Researcher: The target is a DNA-binding PadR family transcriptional regulator from Actinomycetota, with this sequence: MSIRYGLLALLERGPMYGYQLRSAFEDSIGAAWPLNIGQVYTTLGRLVRDGLVRALPEHEAGQRPYQITEAGRRALASWFDTAVNHTDRPRDELTIKLALALATPGVDVATVVSTQRAATKRALQEFVRRKVRETSTENVSGRLVLDAMIFQTEAEIRWLDHCAESLTAPSAPTAGAEQP

The starting minibinder is: SDHVDLEAARRVGRKAGLSEAVYRRLFAPAMEAYREALAYGFTPEEAEFVFFDVFRFKINKHNQ

Modeller: All structures and binding effects here are model predictions, so experiments might show something different.

Researcher: Is predicted binding preserved, improved or reduced by V54A, in the binder's helix 3?

Modeller: The starting design has no reliable pose, so Val54 has no contacts to report. Predicted binding is greatly improved, and this mutant becomes the working design. Ala54 rests against target Tyr19, which suggests that a small side chain lets the helix settle beside that ring.

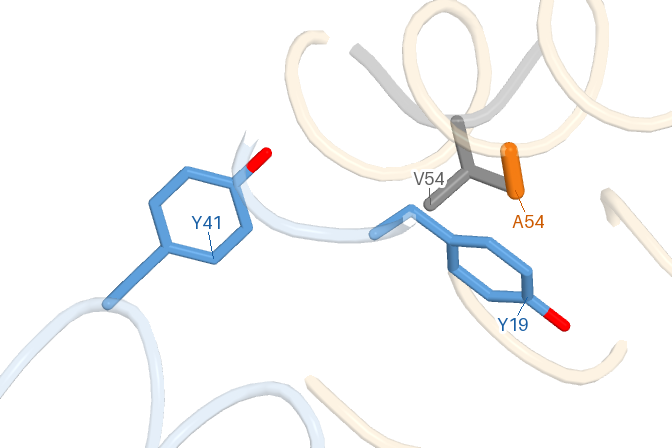
V54A is shown near target Tyr19 and Tyr41, with the old side chain gray, the new one orange and target residues blue. The close-ups each come from a single predicted structure, whose polar contacts are dashed; the text counts only contacts that most of the models share.

Researcher: Binder Arg56, in helix 3, makes a salt bridge to target Glu60, hydrogen-bonds to the Ala61 backbone and touches Gln63. Is R56Y predicted to be stronger, weaker or unchanged?

Modeller: It is a stronger binder in the prediction, and is carried forward. Tyr56 gives up both polar links and lies against target Glu60 and Gln63. A ring may suit this target loop better than a long, flexible side chain.

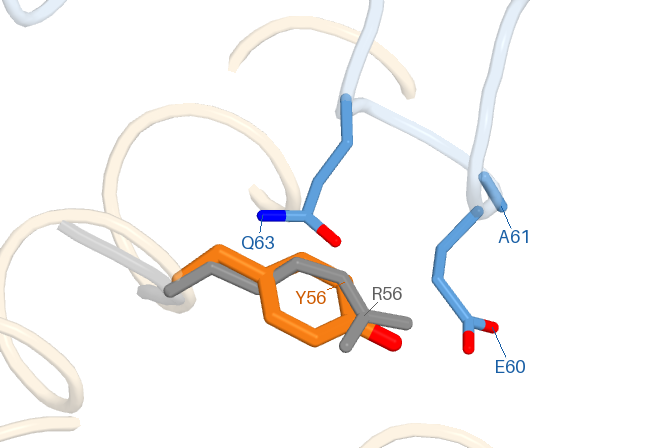
R56Y is shown with target Glu60, Ala61 and Gln63.

Researcher: Would P29K and Y56H together be worth keeping? Binder Pro29, in helix 2, has no lasting target contact, while Tyr56 has the packing just described.

Modeller: Yes, predicted binding improves, and both join the working design. Lys29 makes no lasting contact either. His56 hydrogen-bonds to target Glu60 and still touches Gln63, while binder Phe49 gains contact with target Glu58. Histidine may combine ring packing with a polar bond, and removing proline may steady the helix, but neither substitution can be credited alone.

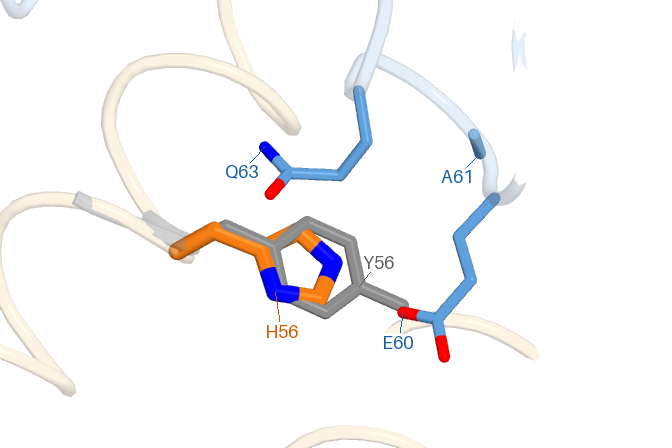
Y56H is shown with target Glu60, Ala61 and Gln63.

Researcher: Binder Asp53, in helix 3, hydrogen-bonds to target Tyr41 and the Tyr19 backbone, and sits against Tyr19 and Gly62. Does D53Y make the association less stable?

Modeller: Yes, the modelled association is far less stable, so Asp53 stays. No dependable pose emerges. Tyrosine is probably too large for a site where a compact carboxylate can accept hydrogen bonds from both partners.

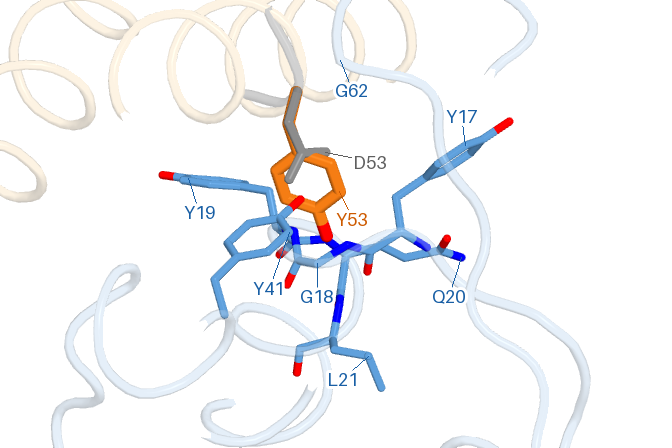
D53Y is overlaid on the earlier design's pose, near target Tyr19, Tyr41 and Gly62.

Researcher: Binder Ala33, in helix 2, touches target Tyr19. Would you expect A33L to loosen the hold?

Modeller: Yes, the predicted hold loosens, and Ala33 is retained. Leu33 reaches target Ile37 as well as Tyr19, but the extra bulk may crowd a space that alanine already fills.

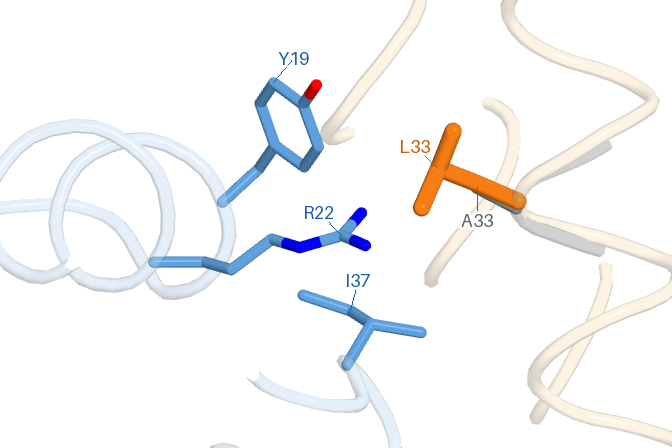
A33L is shown with target Tyr19, Arg22 and Ile37.

Researcher: Is D53H expected to keep, gain or lose binding? It replaces the binder aspartate that links target Tyr19 and Tyr41.

Modeller: It is expected to lose a great deal, and is set aside. The binder cannot be placed with confidence. As with tyrosine, a ring seems unable to stand in for aspartate's small size and negative charge.

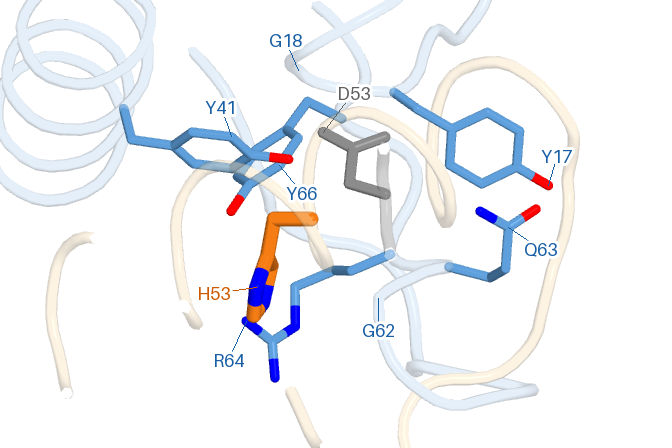
D53H is overlaid on the earlier design's pose, near target Gly18, Tyr41 and Gly62.

Researcher: Binder Tyr40, in helix 2, covers target Asn36, Gly38 and Gln39, and binder Ala54 meets target Tyr19. Is binding preserved, improved or reduced by Y40L with A54L?

Modeller: Predicted binding is sharply reduced, and neither is kept. The pose becomes uncertain. Lost aromatic packing at 40, crowding at 54 or both could be responsible.

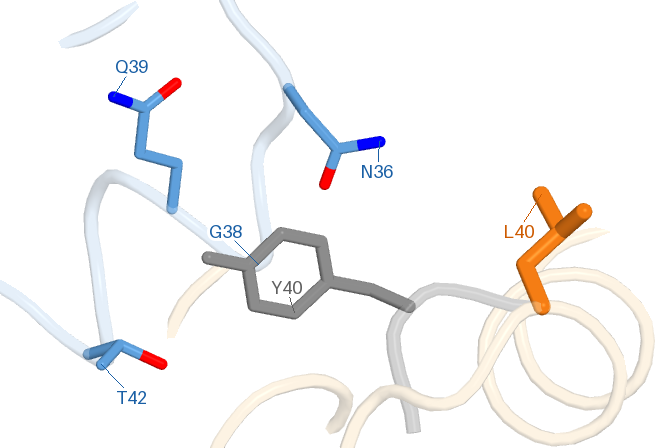
Y40L is overlaid on the earlier design's pose, near target Asn36, Gly38, Gln39 and Thr42.

Researcher: Binder Glu36, in helix 2, forms a salt bridge with target Arg22. It also nestles against target Asn36 and Ile37, hydrogen-bonding to the former and to the latter's backbone. Would you class E36Q as stronger, weaker or unchanged?

Modeller: Much weaker, as modelled, so Glu36 stays. Gln36 retains only the backbone bond to target Ile37, and binder His56 loses its hydrogen bond to target Glu60. Glutamine has nearly the same shape as glutamate, which points to the missing charge.

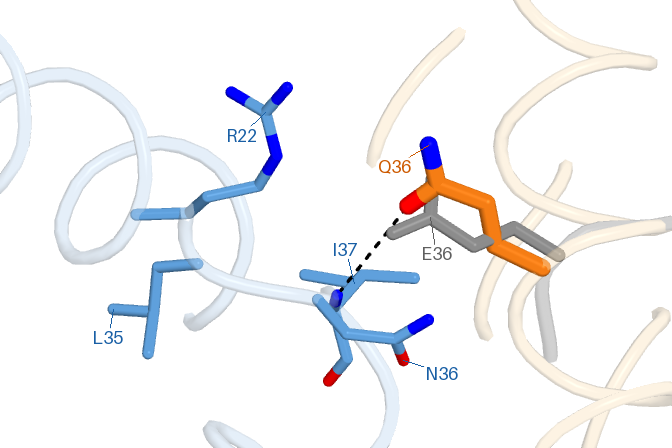
E36Q is shown with target Arg22, Asn36 and Ile37.

Researcher: Phe42, in a binder loop, leans on target Gly38 and Tyr41. Would F42T be worth keeping?

Modeller: No, predicted binding declines with it. Thr42 only grazes target Gly38, and binder Glu36 loses its hydrogen bond to target Asn36. Threonine is probably too short to cover this patch.

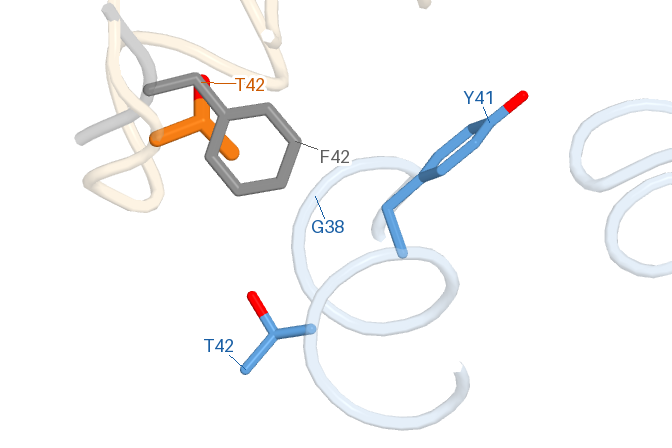
F42T is shown with target Gly38, Tyr41 and Thr42.

Researcher: Binder Phe49, in helix 3, contacts target Tyr41, Glu58, Gly62 and Arg64. Does F49P make the association less stable?

Modeller: Yes, far less stable in the prediction, and the working design is unchanged. Pro49 merely brushes target Tyr41 and Gly62, and the hydrogen bonds from binder Glu36 to target Asn36 and binder His56 to target Glu60 disappear. Proline removes a broad packing surface and may also distort the helix.

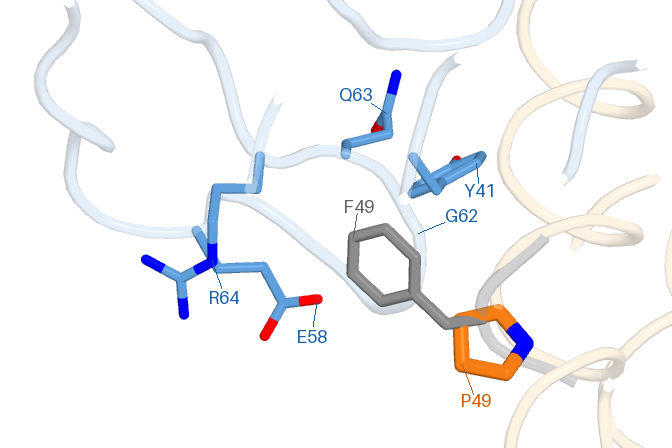
F49P is shown with target Tyr41, Glu58, Gly62 and Arg64.

Researcher: Binder His56 hydrogen-bonds to target Glu60 and rests on Gln63. Would you expect H56G to loosen the hold?

Modeller: Yes, the computed hold loosens greatly, so His56 remains. Gly56 hardly reaches target Gln63. Binder Asp53 gains packing against target Tyr41, but binder Phe49 parts from target Glu58 and Gly62, and binder Phe52 from target Ala61. Without a side chain here, the helix probably loses its grip on that loop.

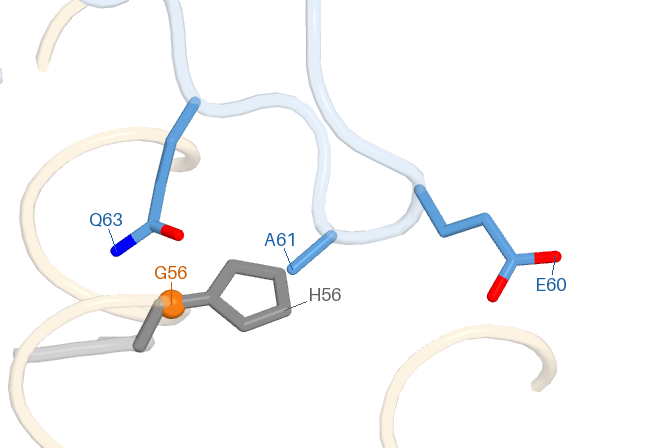
H56G is shown with target Glu60, Ala61 and Gln63.

Researcher: Is H56N, replacing that same histidine, expected to keep, gain or lose binding?

Modeller: A large loss is expected, and it is not adopted. Asn56 still touches target Gln63, but hydrogen-bonds to the Ala61 backbone instead of Glu60. Polarity alone seems insufficient, and histidine's ring and reach may both matter.

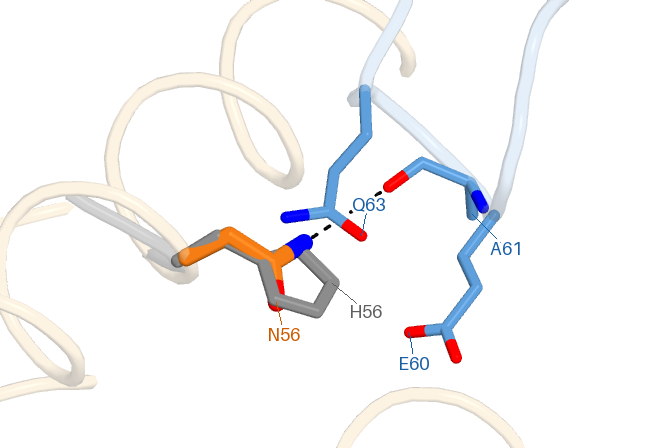
H56N is shown with target Glu60, Ala61 and Gln63.

Researcher: Is binding preserved, improved or reduced by E36Q with F52A? Binder Glu36 engages target Arg22, Asn36 and Ile37, while binder Phe52, in helix 3, lies against target Ala61.

Modeller: Predicted binding is greatly reduced, and both are set aside. There is no trustworthy pose. E36Q is already very damaging alone, so the effect of F52A cannot be separated out.

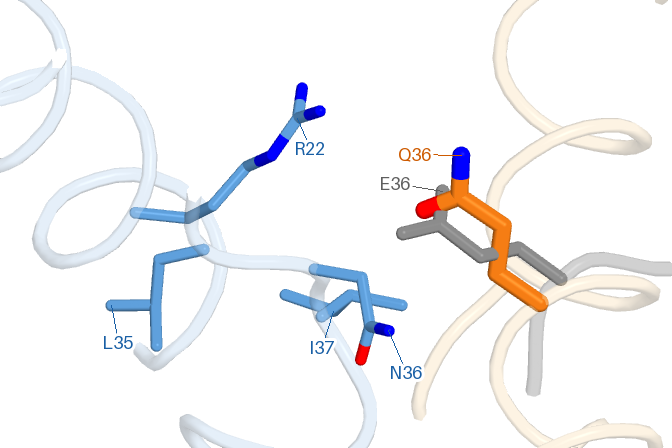
The E36Q substitution of this mutant is shown with target Arg22, Asn36 and Ile37.

Researcher: Binder Ala37, in helix 2, makes only faint contact with target Ile37. Is A37I stronger, weaker or unchanged?

Modeller: It is a far weaker binder in the prediction, so alanine stays. The new isoleucine meets target Ile37, Gly38 and Tyr41, but binder Phe42 loses target Gly38 and binder Val50 loses target Ile37. The branched side chain appears to make its contacts by displacing its neighbours.

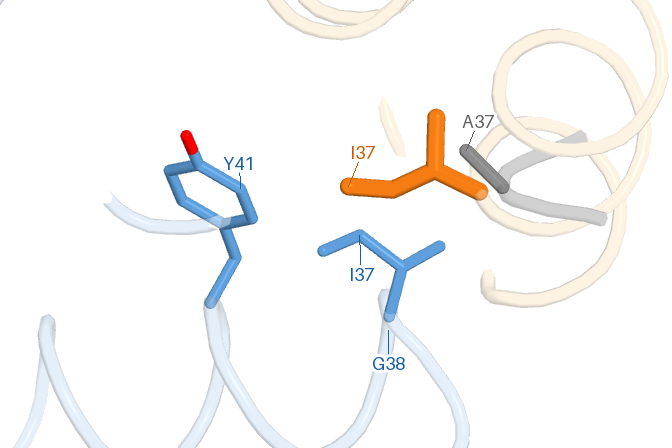
A37I is shown with target Ile37, Gly38 and Tyr41.

Researcher: Would E36H be worth keeping? It changes the binder glutamate that meets target Arg22, Asn36 and Ile37.

Modeller: No, predicted binding declines steeply. His36 just skims target Asn36, binder Tyr40 loses contact with that residue, and binder His56 no longer hydrogen-bonds to target Glu60. As with glutamine, the likely problem is having no negative charge opposite target Arg22.

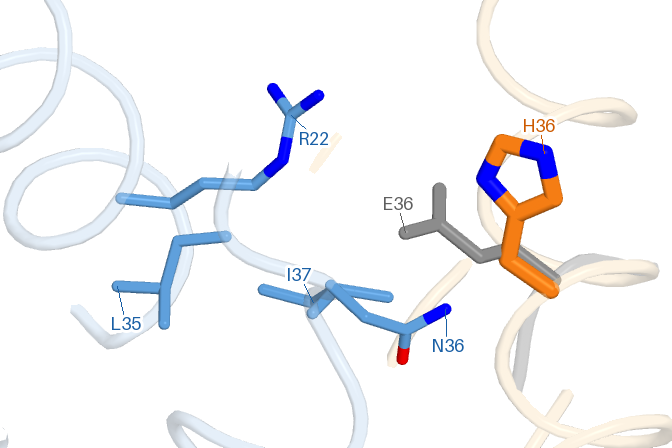
E36H is shown with target Arg22, Asn36 and Ile37.

Researcher: Binder Ala54 sits against target Tyr19. Does A54F make the association less stable?

Modeller: Yes, the modelled association is much less stable, and Ala54 is retained. Phe54 still contacts target Tyr19, while binder Glu36 loses its bond to the target Ile37 backbone. The contacts explain only part of so large an effect, though crowding would fit the results with valine and leucine too.

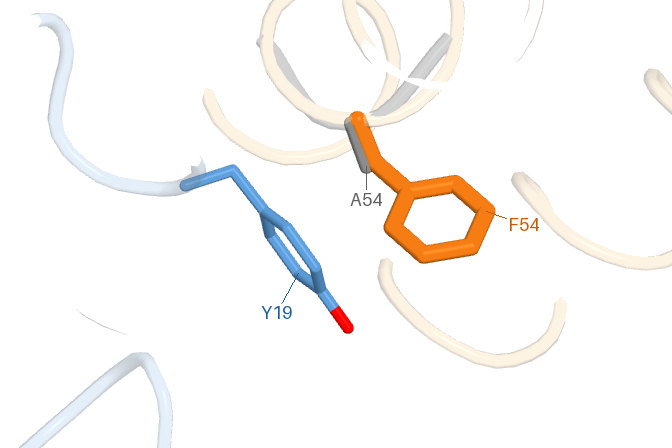
A54F is shown with target Tyr19.

Researcher: Which design is best overall?

Modeller: The working design with P29K, V54A and R56H relative to the start, which is predicted to bind far better than the starting design: SDHVDLEAARRVGRKAGLSEAVYRRLFAKAMEAYREALAYGFTPEEAEFVFFDAFHFKINKHNQ

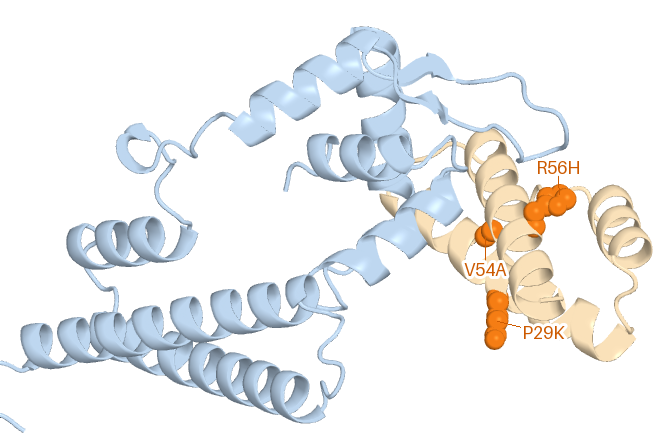
The final complex is shown with the target pale blue, the binder pale orange and the side chains that differ from the start as orange spheres.

Researcher: What does this target want from a binder?

Modeller: The predictions favor two acidic anchors on the binder: Glu36 facing target Arg22, Asn36 and Ile37, and Asp53 linking target Tyr19 and Tyr41. They favor alanine at binder positions 33 and 54, beside target Tyr19, and at 37, beside target Ile37. Aromatic side chains suit binder positions 42 and 49 around target Tyr41, and a ring suits 56, where histidine can hydrogen-bond to target Glu60. Binder Tyr40 and Phe52 also line the interface, though neither is changed alone.

The predictions argue against neutralizing either acid, enlarging those alanines, or trading the rings at 42, 49 and 56 for smaller side chains, including proline or glycine in helix 3.